A tryptophan at the end of a strand in ribonuclease E inhibitor RraB, from Rhodobacterales, met both chains of the starting antibody Fv. The rest of the site comprised acid-rich strands and part of a helix. Every gain, loss and tie described here, like every structure, was computed rather than measured.

Target sequence: MSWDYEFQKNVTAVTLKELRDSGDLATGAQVTLDLEFLPTDTADADACAKALRTFGYEVEIHEDGMIAASIGNVPLTLEGVWQQEERATKIALDRGYEPDGWGFWEP

Starting antibody, numbered sequentially along each chain: VH: EVQLVQSGPEVKKPGASIKVSCRASGYNFTFYAMTWVRQAPGQGLEWMGWISPFYRRTNSAQKFQGRVTMTTDTSTSTAYMEVRSLRSDDTAVYYCARDADVLLPAGPFAYWGQGTLVTVSS VL: DIVMTQSPLSLPVTLGQPASISCRSSRGLDNSISRRLLNWFQQRPGQSPRRLIHNVSSRASGVPDRFSGSGSRTDFTLKISRVEAEDVGVYYCMQGLDHRATFGQGTKVEIK

Predicted structure:
Amino acid sequence: MSWDYEFQKNVTAVTLKELRDSGDLATGAQVTLDLEFLPTDTADADACAKALRTFGYEVEIHEDGMIAASIGNVPLTLEGVWQQEERATKIALDRGYEPDGWGFWEP
Amino acid sequence: EVQLVQSGPEVKKPGASIKVSCRASGYNFTFYAMTWVRQAPGQGLEWMGWISPFYRRTNSAQKFQGRVTMTTDTSTSTAYMEVRSLRSDDTAVYYCARDADVLLPAGPFAYWGQGTLVTVSS
Amino acid sequence: DIVMTQSPLSLPVTLGQPASISCRSSRGLDNSISRRLLNWFQQRPGQSPRRLIHNVSSRASGVPDRFSGSGSRTDFTLKISRVEAEDVGVYYCMQGLDHRATFGQGTKVEIK
Repeated sequence: MSWDYEFQKNVTAVTLKELRDSGDLATGAQVTLDLEFLPTDTADADACAKALRTFGYEVEIHEDGMIAASIGNVPLTLEGVWQQEERATKIALDRGYEPDGWGFWEP
Repeated sequence: EVQLVQSGPEVKKPGASIKVSCRASGYNFTFYAMTWVRQAPGQGLEWMGWISPFYRRTNSAQKFQGRVTMTTDTSTSTAYMEVRSLRSDDTAVYYCARDADVLLPAGPFAYWGQGTLVTVSS
Repeated sequence: DIVMTQSPLSLPVTLGQPASISCRSSRGLDNSISRRLLNWFQQRPGQSPRRLIHNVSSRASGVPDRFSGSGSRTDFTLKISRVEAEDVGVYYCMQGLDHRATFGQGTKVEIK
């Protein structure tokens, strides 16, 4: 029943390794990170958006029910990305949203 | 250097299907969504949808839902867009365009293919 | 879907003079991730579109600083401070909310 943060972090670690191995990342880059969340049966969009905004995210509530959150100046490292992903995931889960991937603006 | 090279022009009859290809090079194909946009002769740009190979998702404009299929072949770094049940008003130049955002779709379209003219006539 | 309305649809200009293109959305764009909010594209005759402006006012790489974007909520503007011959073409605004896009109708810029 509890969310598997360790699995989520491992997926992020693998993704970052693939990005680095492909040569598509600038070494030492800071990016604007985008995180996406899908509603569950208990979703409260306004509460989720308000909470995310309080923690410094720009937030977009999509017409299909997805919530997107964005935050700048994130080091493109496991520590940098995971810090944001873990925090935003905890906030979202408490408001009935589940993480559904992330991306970033190409620097 | 990012390049998107599309398949050549085609002439089709009403009721047929068309599958346009867009071969990508100069970047890791799986990390960027590919968007499809069309332009009827003398008309403006019309967004059709996108496909994300990384997250294995698609989205399309409501107008095209049920008629359009977007796919990719990651082994050849090629995106495909198929329109079924063609009508004469599907005559257009079809463009592929790569998203500027990494992993997520629908950012600004930084790179565009050369376009593929599809003519639907009886 | 959000409807984007451009004006004028045809814009004849004199070389070296300014040009201004308006883009209006059917609803406010201010409750969104600003980076994806409003974009401008240029399509020269016989060519594919190219990105000019993203995030309302940010020029894409290689775009001359005579191009500028501004606006908020429902009303957006692309300005060319001094039109050059290479600026002939059709200009499109585009909104990118909800991972979906819609374009304006286009504004054809021609030299008088």

The first mutant carried heavy-chain A100→D in CDR-H3, where alanine had grazed that tryptophan, target W105, and its neighbor E106. With this mutation, predicted binding went up, and the mutant became the reference, the design on which further mutations were made. The aspartate had no stable target contact, so its benefit was probably indirect. Elsewhere, light-chain R27 gained a salt bridge to target E60, while heavy-chain R57 lost one to target E36.

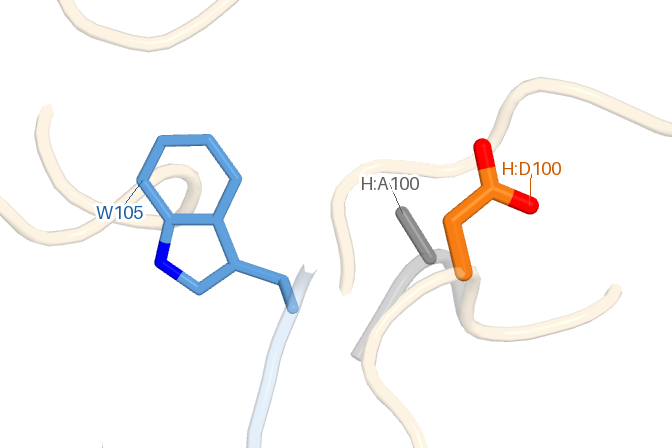
Heavy-chain A100→D near target W105, with the old side chain gray, the new one orange and the target blue. Throughout, dashed lines are the polar contacts of just the one model drawn; the text follows the consensus of the predictions, so the two can differ.

Heavy-chain Y55→R and V102→K were combined with light-chain R27→E. The tyrosine had touched target G101 and hydrogen-bonded to the W102 backbone, the valine had packed and paired backbones with target F104, and the arginine had bridged to target E60. These swaps left a much weaker predicted binder. Both new heavy-chain residues formed salt bridges, but light-chain E27 lost its bridge and lay near target E63. Repulsion may have contributed, although no mutation was isolated.

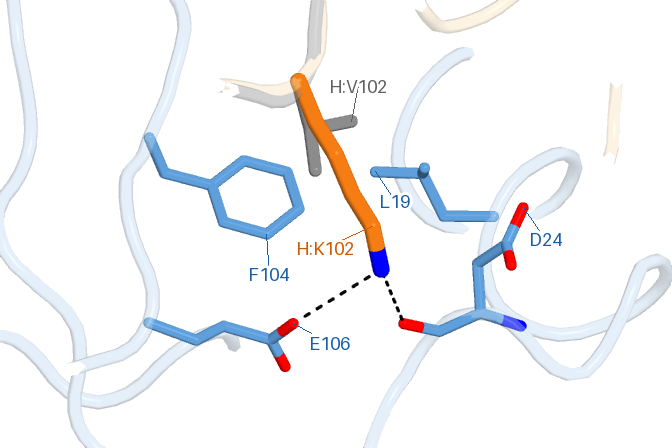
Heavy-chain V102→K with target L19, D24, F104 and E106.

The next mutant joined heavy-chain Y55→L, R57→G and L104→F. The tyrosine had contacted target G101 and W102, the arginine target D100, and the leucine target D34, E36, W102 and G103. The computed effect was a large reduction in binding. No reliable complex emerged, so contacts could not show which mutation was responsible.

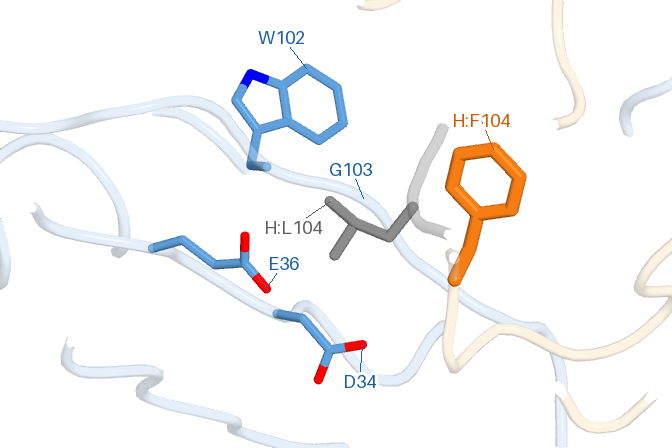
Heavy-chain L104→F, overlaid on the reference pose, with target D34, E36, W102 and G103.

Heavy-chain Y55→N, again beside target G101 and W102, was paired with light-chain I33→K, whose isoleucine had rested against target T32, E58, S70 and I71. Predicted affinity was sharply reduced, and the antibody could not be placed with confidence. Lysine might seem suited to an acidic surface, but it may have replaced the nonpolar packing poorly; its share of the loss remained unknown.

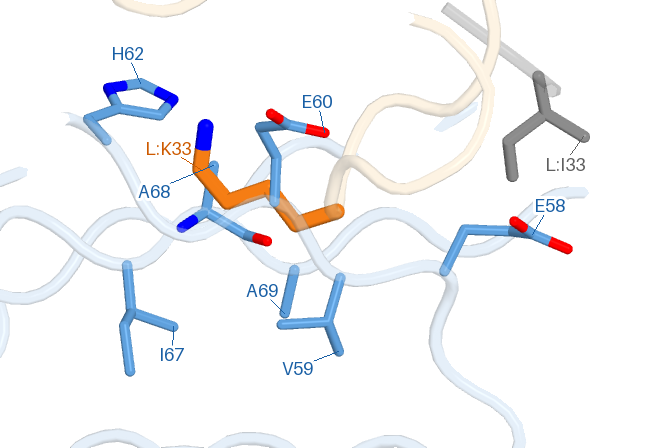
Light-chain I33→K, overlaid on the reference pose, near target E58, V59, E60 and A68.

Heavy-chain L103→Y and L104→M came with light-chain R35→I. Both leucines had covered target W102 and G103, the second also reaching D34 and E36, while the arginine had lain against target W105. The combination was expected to weaken the complex greatly. Its binding geometry was too uncertain to supply an explanation.

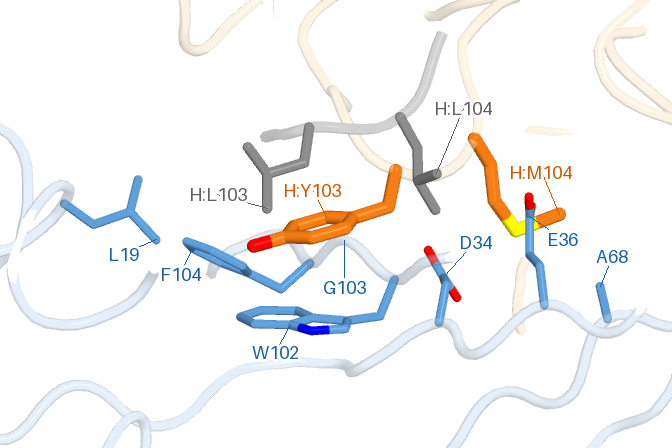
Heavy-chain L103→Y and L104→M, overlaid on the reference pose, near target D34, E36, W102 and G103.

Heavy-chain L103→N was then made alone, replacing a leucine on target W102 and G103 with a polar side chain of similar size. Modelled binding went down steeply. The antibody adopted a different pose, in which the asparagine hydrogen-bonded to target T15 and W102. The original arrangement probably needed a substantial nonpolar surface here, for which hydrogen bonds were a poor substitute.

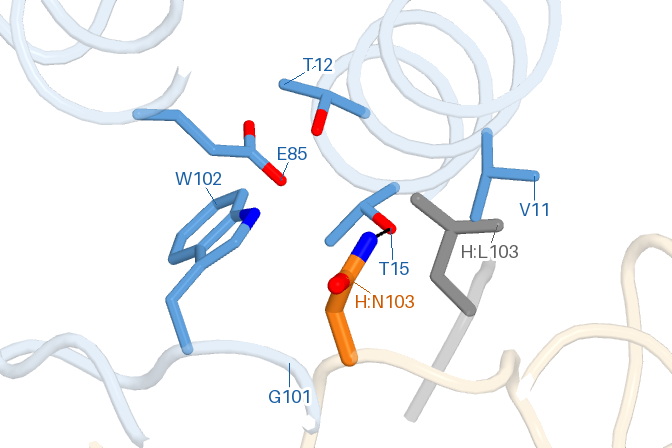
Heavy-chain L103→N, with the reference overlaid on the mutant pose, near target T12, T15 and W102.

Heavy-chain D101→R, P108→T and F109→L all fell in CDR-H3. The aspartate had touched target W105 while sitting near the like-charged D34; the other two had no persistent target contact. Swapping them in gave a stronger predicted binder, which became the reference. The arginine formed a salt bridge with target D34 and still packed against W105, which the threonine now touched too. The leucine made no steady contact, while heavy-chain Y32 and R98 engaged target E106. Turning repulsion into attraction was a plausible reason, though the three mutations shared the credit.

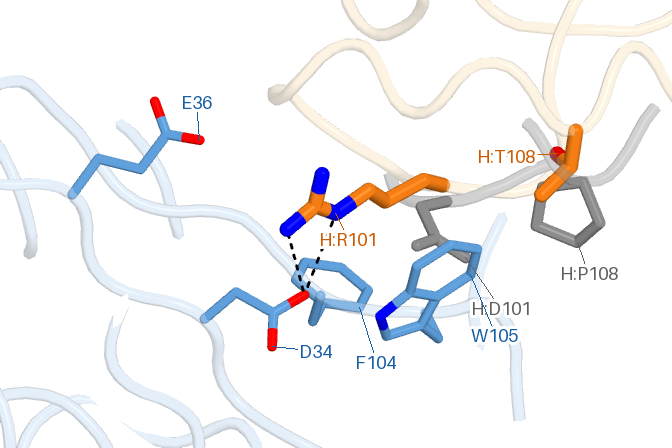
Heavy-chain D101→R and P108→T with target D34, E36, F104 and W105.

Heavy-chain T30→V and G107→P altered two residues, in CDR-H1 and CDR-H3, that lacked stable target contacts. Judged against the reference, the computed effect was an improvement, and both were carried forward. Neither new residue engaged the target, but heavy-chain R101 added a salt bridge to target E36, and heavy-chain L103 and L104 reached target T15 and G101, respectively. The contacts with target E106 disappeared. Proline restricts a backbone that glycine leaves flexible and may have steadied the loop, although the valine could also have contributed.

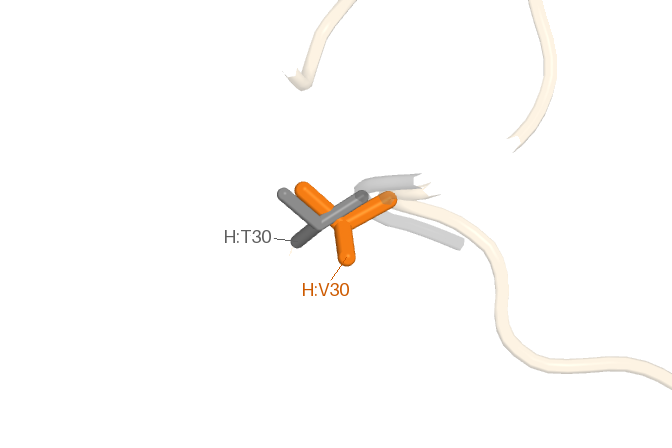
Heavy-chain T30→V, with no target residue near enough to draw.

Light-chain S32→T and L37→M changed CDR-L1, where the serine had touched target E58, with a backbone hydrogen bond, and the leucine had met target W105. Predicted affinity was essentially unchanged, and the reference was retained. Both replacements kept their packing partners, as might be expected of conservative changes. The hydrogen bond was lost, and contacts with target E106 returned.

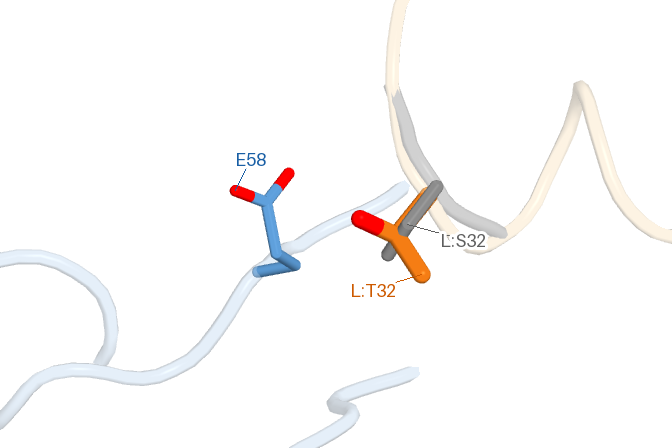
Light-chain S32→T beside target E58.

Heavy-chain Y55→F removed the hydroxyl from the CDR-H2 tyrosine that lay on target G101 and bonded to the W102 backbone. This was expected to leave the complex about as stable, and it was not kept. The ring still touched target G101 without the hydrogen bond, suggesting that the bond added little.

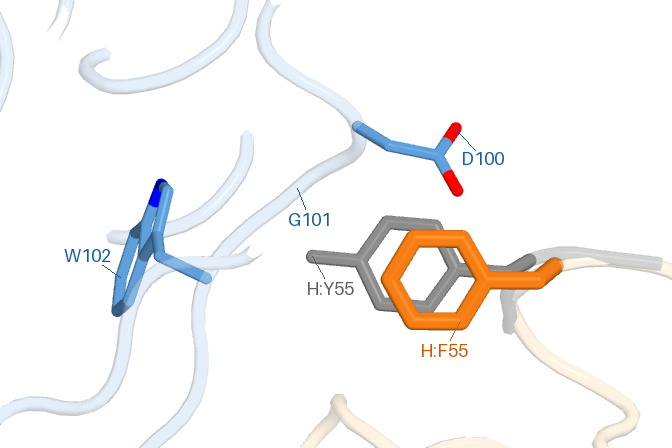
Heavy-chain Y55→F with target D100, G101 and W102.

Heavy-chain R101→W accompanied light-chain D98→S. The arginine had bridged target D34 and E36, and the aspartate had hydrogen-bonded to target H62 and the E63 backbone. With these mutations, predicted binding fell far below the reference. Tryptophan packed against target D34, F104 and W105 but offered no charge, and serine kept only packing against target H62. Losing both sets of polar interactions probably outweighed the added aromatic surface.

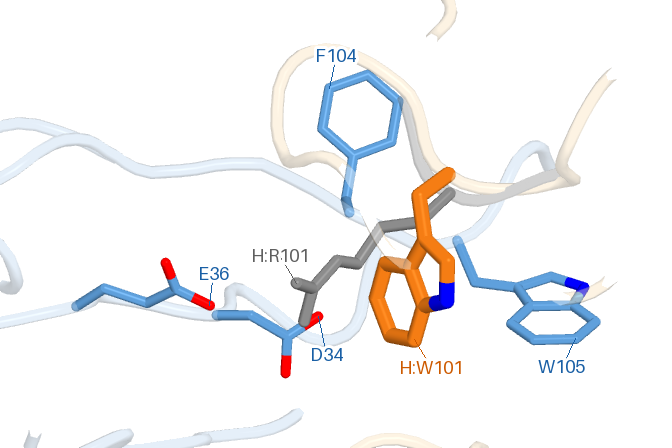
Heavy-chain R101→W with target D34, E36, F104 and W105.

Heavy-chain D100→F replaced an aspartate that only brushed target W105. The swap produced a far weaker predicted binder with no dependable pose. Since alanine and aspartate had both been accommodated, the bulky ring may have distorted CDR-H3.

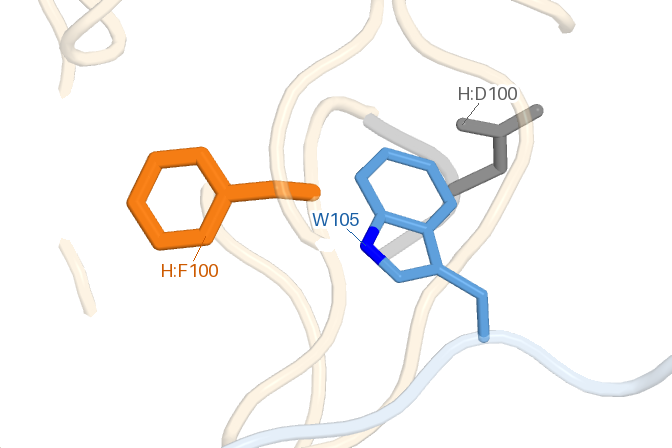
Heavy-chain D100→F, overlaid on the reference pose, near target W105.

Heavy-chain N28→L was combined with light-chain S32→I and R100→F. The asparagine had touched target S22, the serine had bonded to target E58, and the arginine had no regular target partner. The modelled effect was a reduction in binding. Leucine and isoleucine preserved the packing, and phenylalanine found no steady contact. The bond to target E58 was lost, but light-chain S32→T had lost it without evident penalty, so the contacts did not explain the decline.

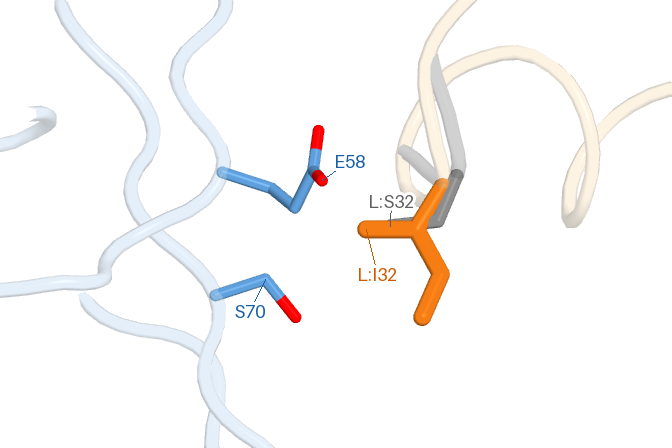
Light-chain S32→I with target E58 and S70.

Heavy-chain Y55→L and L104→H changed two residues on target G101 and W102, the leucine also covering target D34, E36 and G103. Computed affinity was about the same, so the reference stayed. The new leucine only skimmed target D100, while histidine hydrogen-bonded to that residue, paired backbones with target W102 and packed against target E36 and M66. These contacts may have offset those surrendered. The tolerance of heavy-chain Y55→L here also cast suspicion on its earlier companions, R57→G and L104→F.

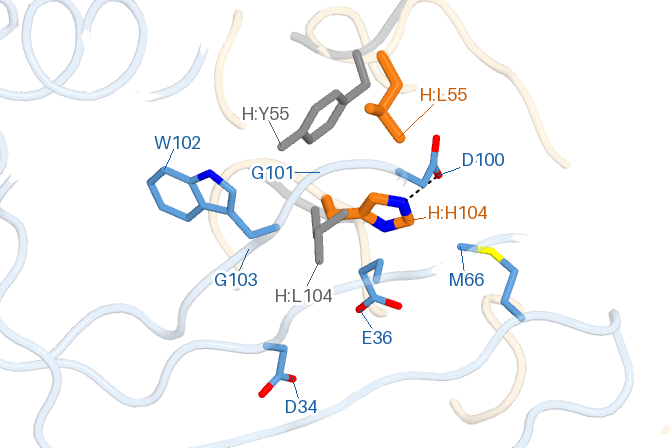
Heavy-chain L104→H and Y55→L near target E36, M66, D100 and W102.

Heavy-chain Y55→F, beside target G101 and W102, was paired with heavy-chain L103→Y, whose leucine had nestled against target T15, L19 and W102. The pair was expected to leave the strength of the complex roughly unchanged and was not adopted. Phenylalanine stayed on target G101, and tyrosine packed against target T15, W102 and F104. Unlike asparagine, its ring apparently supplied enough nonpolar surface.

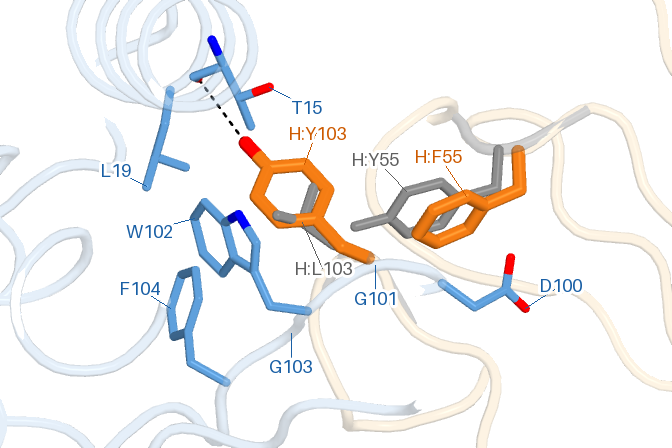
Heavy-chain L103→Y and Y55→F near target T15, G101, W102 and F104.

Heavy-chain Y55→L was also combined with light-chain L97→I and D98→E. The tyrosine had contacted target G101 and W102, the leucine target E60 and H62, and the aspartate target H62 and E63. Predicted binding stayed about level, and the reference stood. The first two replacements made no lasting contact, whereas glutamate still touched target H62 and bonded to the E63 backbone. The missing contacts therefore seemed dispensable.

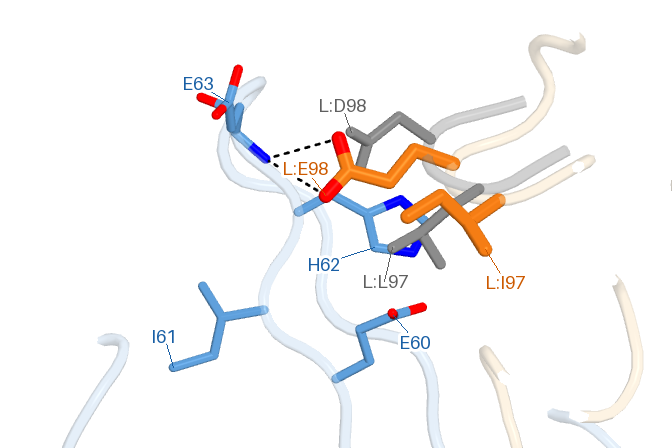
Light-chain D98→E and L97→I with target E60, I61, H62 and E63.

The best design carried heavy-chain T30→V, A100→D, D101→R, G107→P, P108→T and F109→L, with the light chain unaltered. It was predicted to bind far better than the start, through a confidently modelled interface.

Final sequence: VH: EVQLVQSGPEVKKPGASIKVSCRASGYNFVFYAMTWVRQAPGQGLEWMGWISPFYRRTNSAQKFQGRVTMTTDTSTSTAYMEVRSLRSDDTAVYYCARDDRVLLPAPTLAYWGQGTLVTVSS VL: DIVMTQSPLSLPVTLGQPASISCRSSRGLDNSISRRLLNWFQQRPGQSPRRLIHNVSSRASGVPDRFSGSGSRTDFTLKISRVEAEDVGVYYCMQGLDHRATFGQGTKVEIK

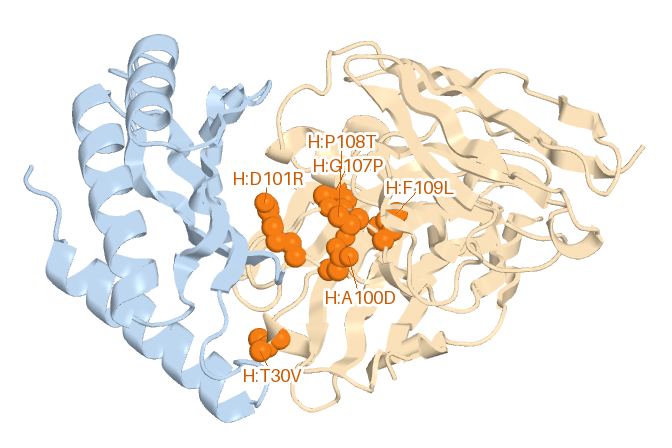
The final complex, with the target pale blue, the antibody pale orange and the mutated side chains as orange spheres.

Overall, the predictions favored an interface centered on CDR-H3. Heavy-chain position 101 suited a positive side chain facing target D34 and E36, heavy-chain V102 paired backbones with target F104, and heavy-chain position 103 needed a sizable packing group, leucine or tyrosine, against target T15 and W102. Leucine or histidine served at heavy-chain position 104. Around this center, heavy-chain R57 and light-chain R27 met target D100 and E60, light-chain I33 lay on the strands, and both chains surrounded target W105.

Heavy-chain position 55 accepted phenylalanine or leucine, whereas heavy-chain position 100, despite scarcely reaching the target, favored aspartate over alanine. The predictions argued most directly against a bulky ring at heavy-chain position 100 and a small polar residue at heavy-chain position 103. Less directly, because other mutations came with them, they argued against replacements of light-chain I33 or of the arginines that paired with the target's acids.